# Side-chain replacements in a minibinder against an Oligella phage tail protein

The target is a phage tail protein from Oligella.

Target sequence: MKSLNHSKGVITIIRHTPSGDIIDVTQNMEVRTGAEHRAKVFNGEANQTITHIELGSGVNEVDFENTNLTSPLSDAKADVQVSRNGHVLTYTAEFPAGKATGAITELGLFAGEVLCNRATRPVINKLENESITVIWSTESVPAGQYSSI

Starting binder sequence: MKKPAIIEVERNGKTYKFPIEISIEGDELVARTISPYNKLFAKLRVTMRLPRGEVSEDDLEEMMEEIVKFAKDAIKAYLFAVFGDDEEN

Predicted starting complex, target first:
Amino acid sequence: MKSLNHSKGVITIIRHTPSGDIIDVTQNMEVRTGAEHRAKVFNGEANQTITHIELGSGVNEVDFENTNLTSPLSDAKADVQVSRNGHVLTYTAEFPAGKATGAITELGLFAGEVLCNRATRPVINKLENESITVIWSTESVPAGQYSSI
Amino acid sequence: MKKPAIIEVERNGKTYKFPIEISIEGDELVARTISPYNKLFAKLRVTMRLPRGEVSEDDLEEMMEEIVKFAKDAIKAYLFAVFGDDEEN
């Protein structure tokens, strides 16, 4: 059975290692605080756009009611560069060598302090001498455009 | 269970084929590059978490189609990130 408008976002994680690049792909979920934030921005109650990606070591599955990463890693926030193609937004963040070293099992997409999307995945052990590029694609078709207020 | 597939990606008017293998590893469906030509620019690993409990054959087939799509999209994104867009625009 296929749910309507299930999962639209995908995260491509490129780990740059001394022996070559490793590409990992993970699905994600928009959480309630993200959906609410989108509605607030559309209604003029807020104006903060997506600012950064944060990495963590939490292992609990994504829940719509999540409001933050479960175990955020310190020194593991990276500002995003954003691009748009139609209704698709792509957020790219870099985590260079020496940053965010450790066991990465979750990712968060943030608008300031608001968690918008969260993903969990099998562990990626980022070593001190490795860097990671995260490419986070989302489909951005606000439902409010069809719901006249 | 291991199932081969071929990802086709077009770049500069040429079609490139990336053989992959799809398997179940623990509680995950995994697609990996097959490397008799281990001169591929990168190792690909796509993972999708299997639902808890029993997975119907219809659901597994849908996940197999999705993981192939994700693998293709990841290869395209990687090629763009490393080599840039070589189409018009």

All complexes here are modeled, and the binding outcomes drawn from them are predictions rather than measurements.

## Round 1: K43→R

Binder K43 sits in a loop and makes backbone-to-backbone hydrogen bonds with target D21 and I23. The predicted verdict on K43→R is that it is inconsequential.

Arginine keeps the same bonds. They run through the main chain, which probably explains why trading one long, positive side chain for another matters so little. The starting sequence remains the working design.

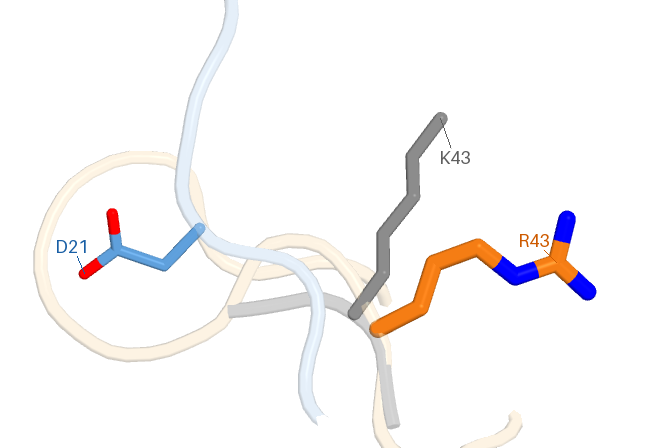
K43→R beside target D21, with the old side chain in gray, the new one in orange and the target residue in blue. These views use one predicted model apiece and draw its polar contacts as dashes; only those that persist from model to model count as bonds in the text.

## Round 2: L44→I

L44, in the binder's fourth strand, rests against target I23. In the L44→I variant, binding is predicted to be weaker than in the working design.

The variant has no reliably modeled placement on the target, so its contacts cannot explain the loss. Isoleucine branches closer to the backbone than leucine and might fit less well here. L44 stays.

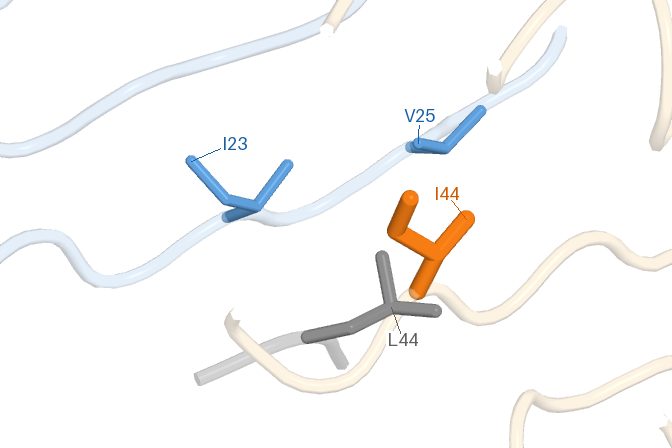
L44→I with target I23 and V25.

## Round 3: R52→M

Binder loop residue R52 forms a salt bridge with target E61. Introducing R52→M is expected to leave affinity about where it is.

Methionine cannot form that bridge, which hints that the charge pair is dispensable. The variant's modeled position is uncertain, though, so treat that reading cautiously. The working design keeps R52.

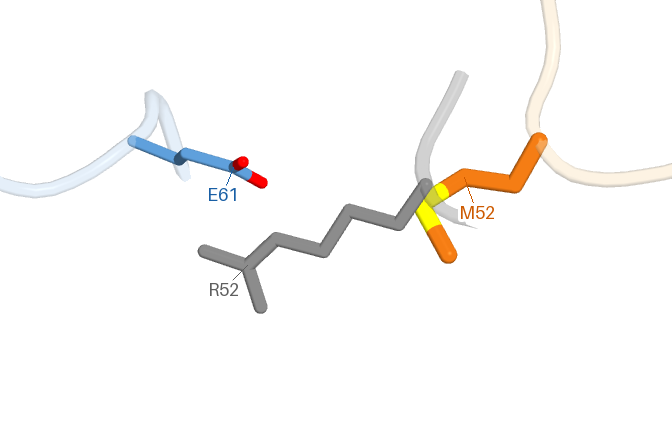
R52→M with target E61.

## Round 4: K43→P + R49→K

Binder K43 has its backbone bonds to target D21 and I23, while R49, in the binder's fourth strand, only grazes target E61, T120 and R121. With K43→P + R49→K, predicted affinity is greatly improved over the working design.

P43 keeps the bond to target I23 but loses the one to D21, consistent with proline having no amide hydrogen. K49 makes only light contact with target Q27 and E61. Proline may stiffen the loop in a shape suited to binding, but neither replacement is tested alone, so neither can take the credit. Both enter the working design.

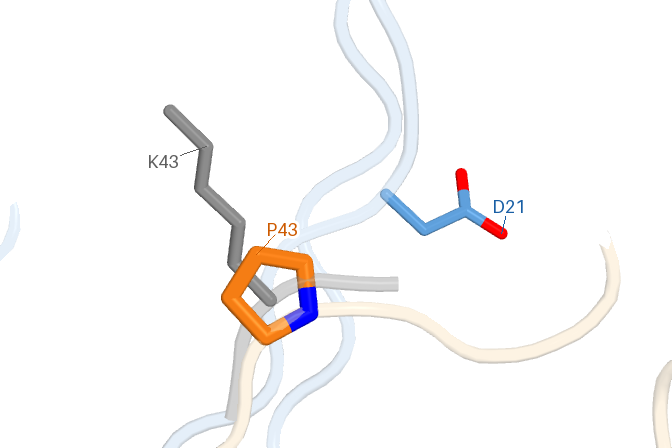
K43→P with target D21.

## Round 5: A74→G

A74, in the binder's first helix, brushes target T12 and V25. The computed verdict on A74→G is that it is beneficial.

Glycine has the same faint contacts, and the changes appear elsewhere. Binder L44 now packs against target V25 and binder A77 against target T12, while binder E66 loses a salt bridge to target K8. Glycine usually costs helix stability, but removing the methyl group may let this helix settle closer to the target's strands. G74 is carried forward.

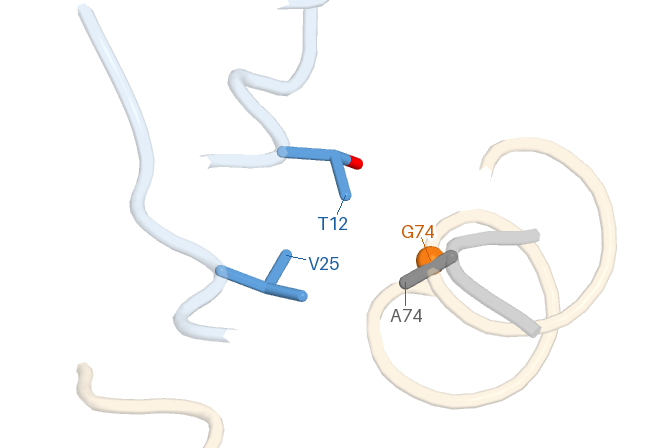
A74→G with target T12 and V25.

## Round 6: Y78→F

Y78, on the same binder helix, lies against target I14, D21 and I23 and hydrogen-bonds to D21. In the Y78→F variant, modeled binding is far weaker than in the working design.

Phenylalanine still touches all three residues, but the hydrogen bond is gone, and binder L44 loses its packing with target V25. Since only a hydroxyl is removed, its bond to D21 is probably an important anchor that also holds nearby contacts in place. Y78 is kept.

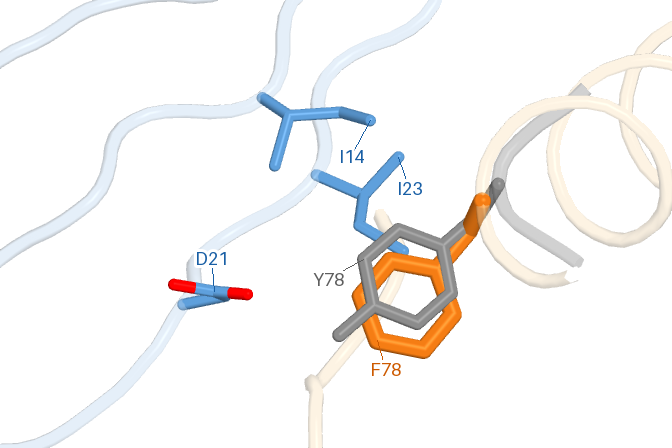
Y78→F with target I14, D21 and I23.

## Round 7: L44→F + F70→G

Binder L44 contacts target I23 and V25, and binder F70, in the first helix, leans on target V10 and Q27. Introducing L44→F + F70→G sharply lowers predicted affinity.

F44 keeps leucine's partners, whereas G70 scarcely reaches target V10 and V25. Removing the ring at position 70 plausibly leaves a gap, and adding one at 44 may cause crowding. This round cannot separate the two effects, and neither replacement is adopted.

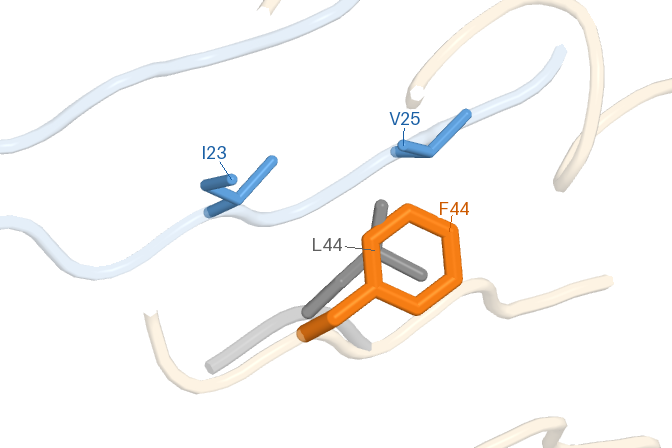
L44→F with target I23 and V25.

## Round 8: E66→N

In the working design, binder helix residue E66 makes only glancing contact with target N5 and S7. With E66→N, computed affinity is essentially retained.

Asparagine finds no lasting partner on the target, and binder F70 loses its packing against target V10 at no evident cost. Position 66 seems too peripheral to matter much. The working design is unchanged.

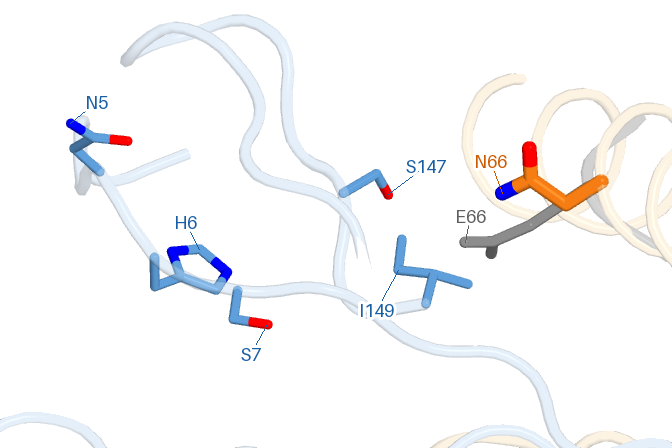
E66→N with target N5, H6, S7, S147 and I149.

## Round 9: P51→L

P51 lies in a binder loop and has no consistent contact with the target. The predicted verdict on P51→L is that it is strongly detrimental.

Leucine just brushes target M1, and binder L44 no longer packs against target V25. These small changes hardly explain so large a drop. Proline may hold the loop in a shape that positions the neighboring fourth strand, an indirect role that a flexible residue would fill poorly. P51 stays.

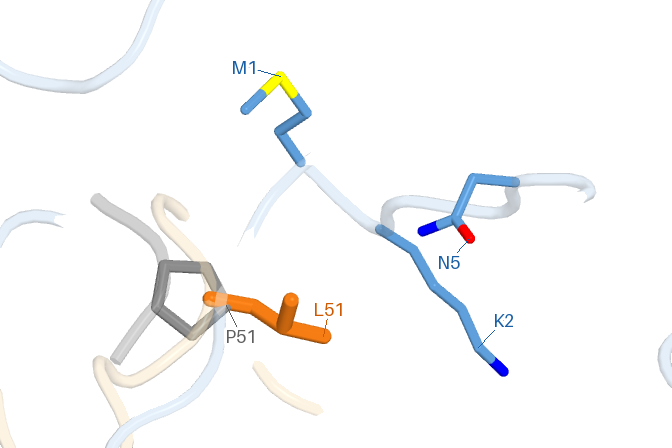
P51→L with target M1, K2 and N5.

## Round 10: A81→Y

A81, farther along the binder's first helix, only just reaches target I14 and I135. In the A81→Y variant, binding is predicted to be stronger than in the working design.

Tyrosine packs against target I14, H16, T133 and I135 and hydrogen-bonds to T133. The binder also shifts on the target, bringing its K69 near the like-charged target K8. The likely gain comes from a ring that covers surface alanine leaves open, with a hydroxyl suited to the polar threonine there. Y81 joins the working design.

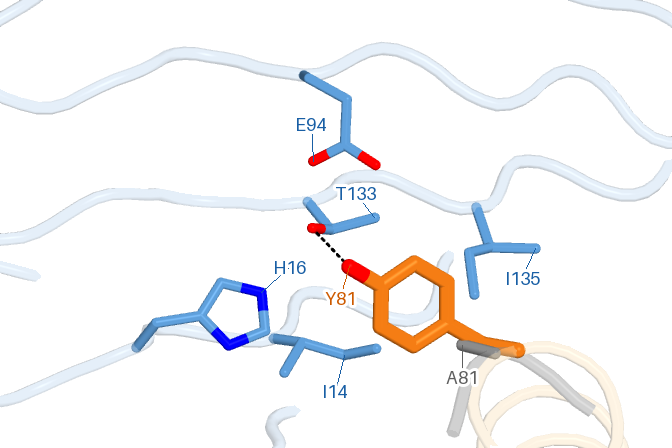
A81→Y with target I14, H16, E94, T133 and I135.

## Round 11: R45→E

R45, in the binder's fourth strand, makes backbone hydrogen bonds with target I23 and V25. Its side chain forms a salt bridge with target D24 but also lies near the positive target R121. With R45→E, predicted affinity is diminished relative to the working design.

The backbone bonds survive, but glutamate now puts a negative charge beside target D24. Binder F41 gains packing with target I23, and binder K69 moves away from target K8, without making up the loss. Complementing D24 apparently matters more than relieving repulsion from R121, so R45 remains.

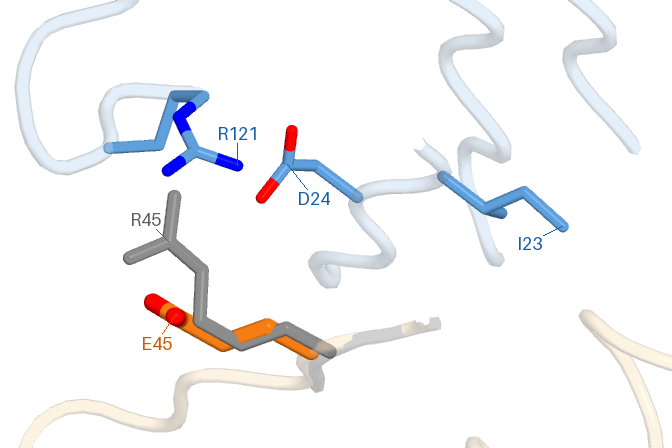
R45→E with target I23, D24 and R121.

## Round 12: E28→H

E28, in the binder's third strand, rests on P122 in a target loop. Introducing E28→H leaves modeled affinity about the same.

Histidine rests on that proline too, and binder K69 is no longer close to target K8. The proline contact looks like simple surface packing with no need for a negative charge. The working design keeps E28.

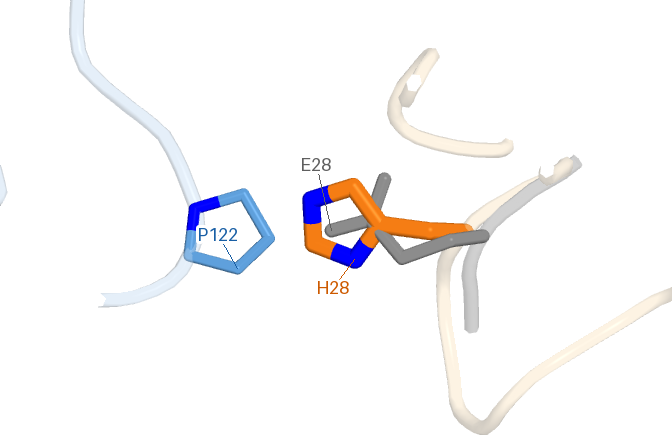
E28→H with target P122.

## Round 13: V46→N

V46, in the binder's fourth strand, packs against target V25. The computed verdict on V46→N is that it is severely detrimental.

Asparagine still touches V25, so the explanation probably lies in the chemistry of the contact. Valine is nonpolar and favors strands. Asparagine is less suited to strands, and its amide would give up water to face a side chain that offers no hydrogen bond. V46 stays.

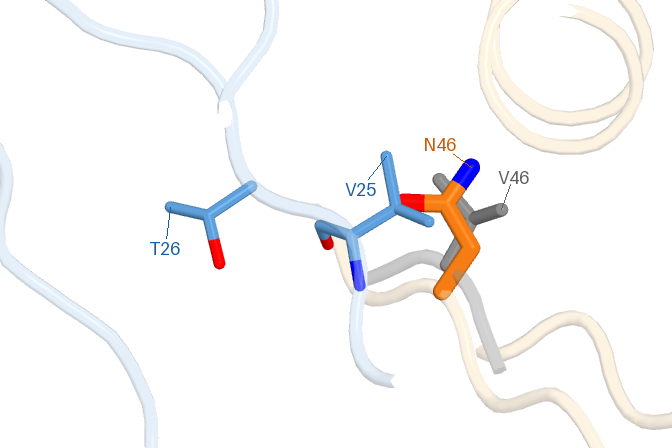
V46→N with target V25 and T26.

## Round 14: K69→R

Binder helix residue K69 sits close to target K8, positive beside positive. In the K69→R variant, binding is expected to be about as strong as in the working design.

Arginine remains near the same lysine with the same charge, so any repulsion is presumably little changed. The replacement is not carried forward.

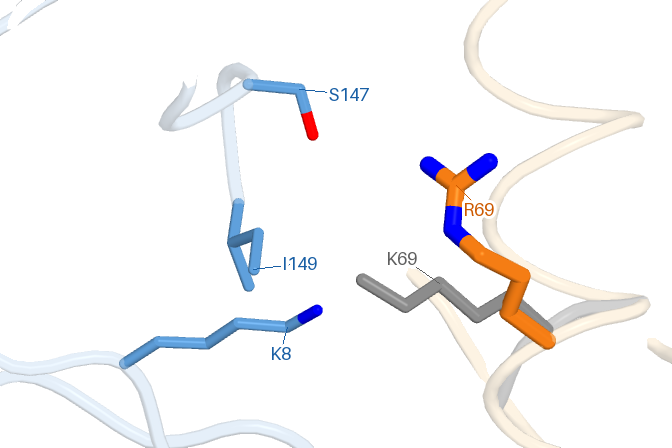
K69→R with target K8, S147 and I149.

## Round 15: E28→I

Binder E28 still lies against target P122 in the working design. With E28→I, predicted affinity is roughly retained.

Isoleucine keeps that contact, and binder K69 again parts from target K8. Glutamate, histidine and isoleucine all fare alike, which suggests that this spot has little chemical preference. E28 stays.

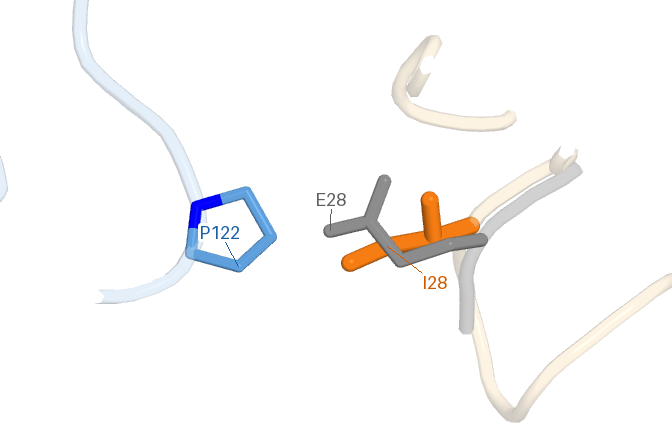
E28→I with target P122.

## Round 16: Y78→N

Binder Y78 continues to cover target I14, D21 and I23, with its hydrogen bond to D21. Introducing Y78→N greatly lowers computed affinity.

No dependable arrangement of the complex emerges, so the new contacts are unknown. Asparagine can hydrogen-bond, but it is much shorter than tyrosine and has no ring. Taken with Y78→F, this suggests that the site needs a polar group held at tyrosine's reach, probably along with the aromatic packing. Y78 is kept.

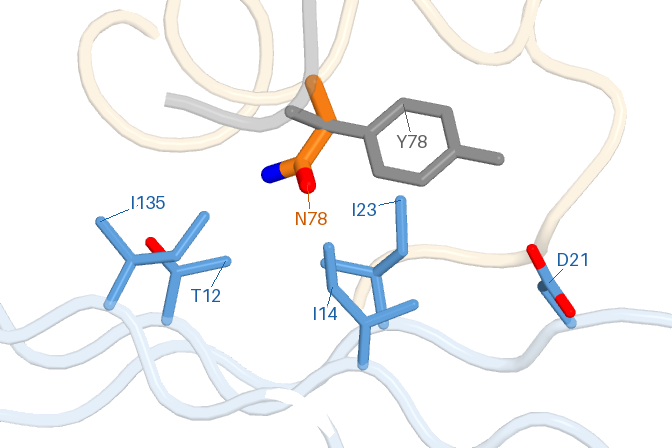
Y78→N with target T12, I14, D21, I23 and I135.

## The resulting design: K43→P + R49→K + A74→G + A81→Y

The best design overall is the working design from round 10. It is predicted to bind far better than the starting sequence, and its interface is modeled with confidence. In this model, binder P43 also packs against target I22, and binder K49 joins R52 in forming salt bridges with target E61.

Final binder sequence: MKKPAIIEVERNGKTYKFPIEISIEGDELVARTISPYNKLFAPLRVTMKLPRGEVSEDDLEEMMEEIVKFAKDGIKAYLFYVFGDDEEN

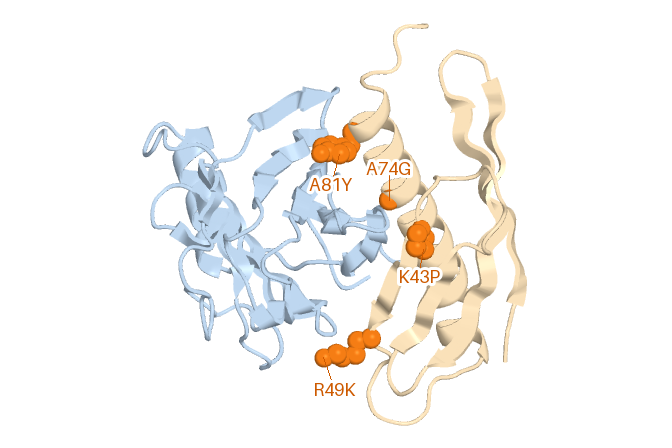
The whole final complex, with the target in pale blue, the binder in pale orange and the side chains that differ from the start as orange spheres.

## What this target wants from a binder

The predictions favor a binder that pairs its backbone with the target strand at I23 and V25, here through binder P43, R45 and T47. Along that stretch they favor nonpolar side chains facing those two target residues, leucine at binder position 44 and valine at 46, with a positive residue at 45 to meet target D24. Binder P43 and K49 are supported only as a pair.

On the binder helix, they favor tyrosines at 78 and 81, each combining ring packing with a hydrogen bond, to target D21 and T133 respectively. Glycine is preferred to alanine at 74. F70 is worth keeping, although its removal is tested only alongside L44→F.

Binder positions 28, 66 and 69 tolerate the replacements tried, as does 52, with less certainty. The predictions argue against phenylalanine or asparagine at binder position 78, isoleucine at 44, a negative charge at 45 and a polar amide at 46. They also favor keeping binder P51, even though it makes no regular contact with the target.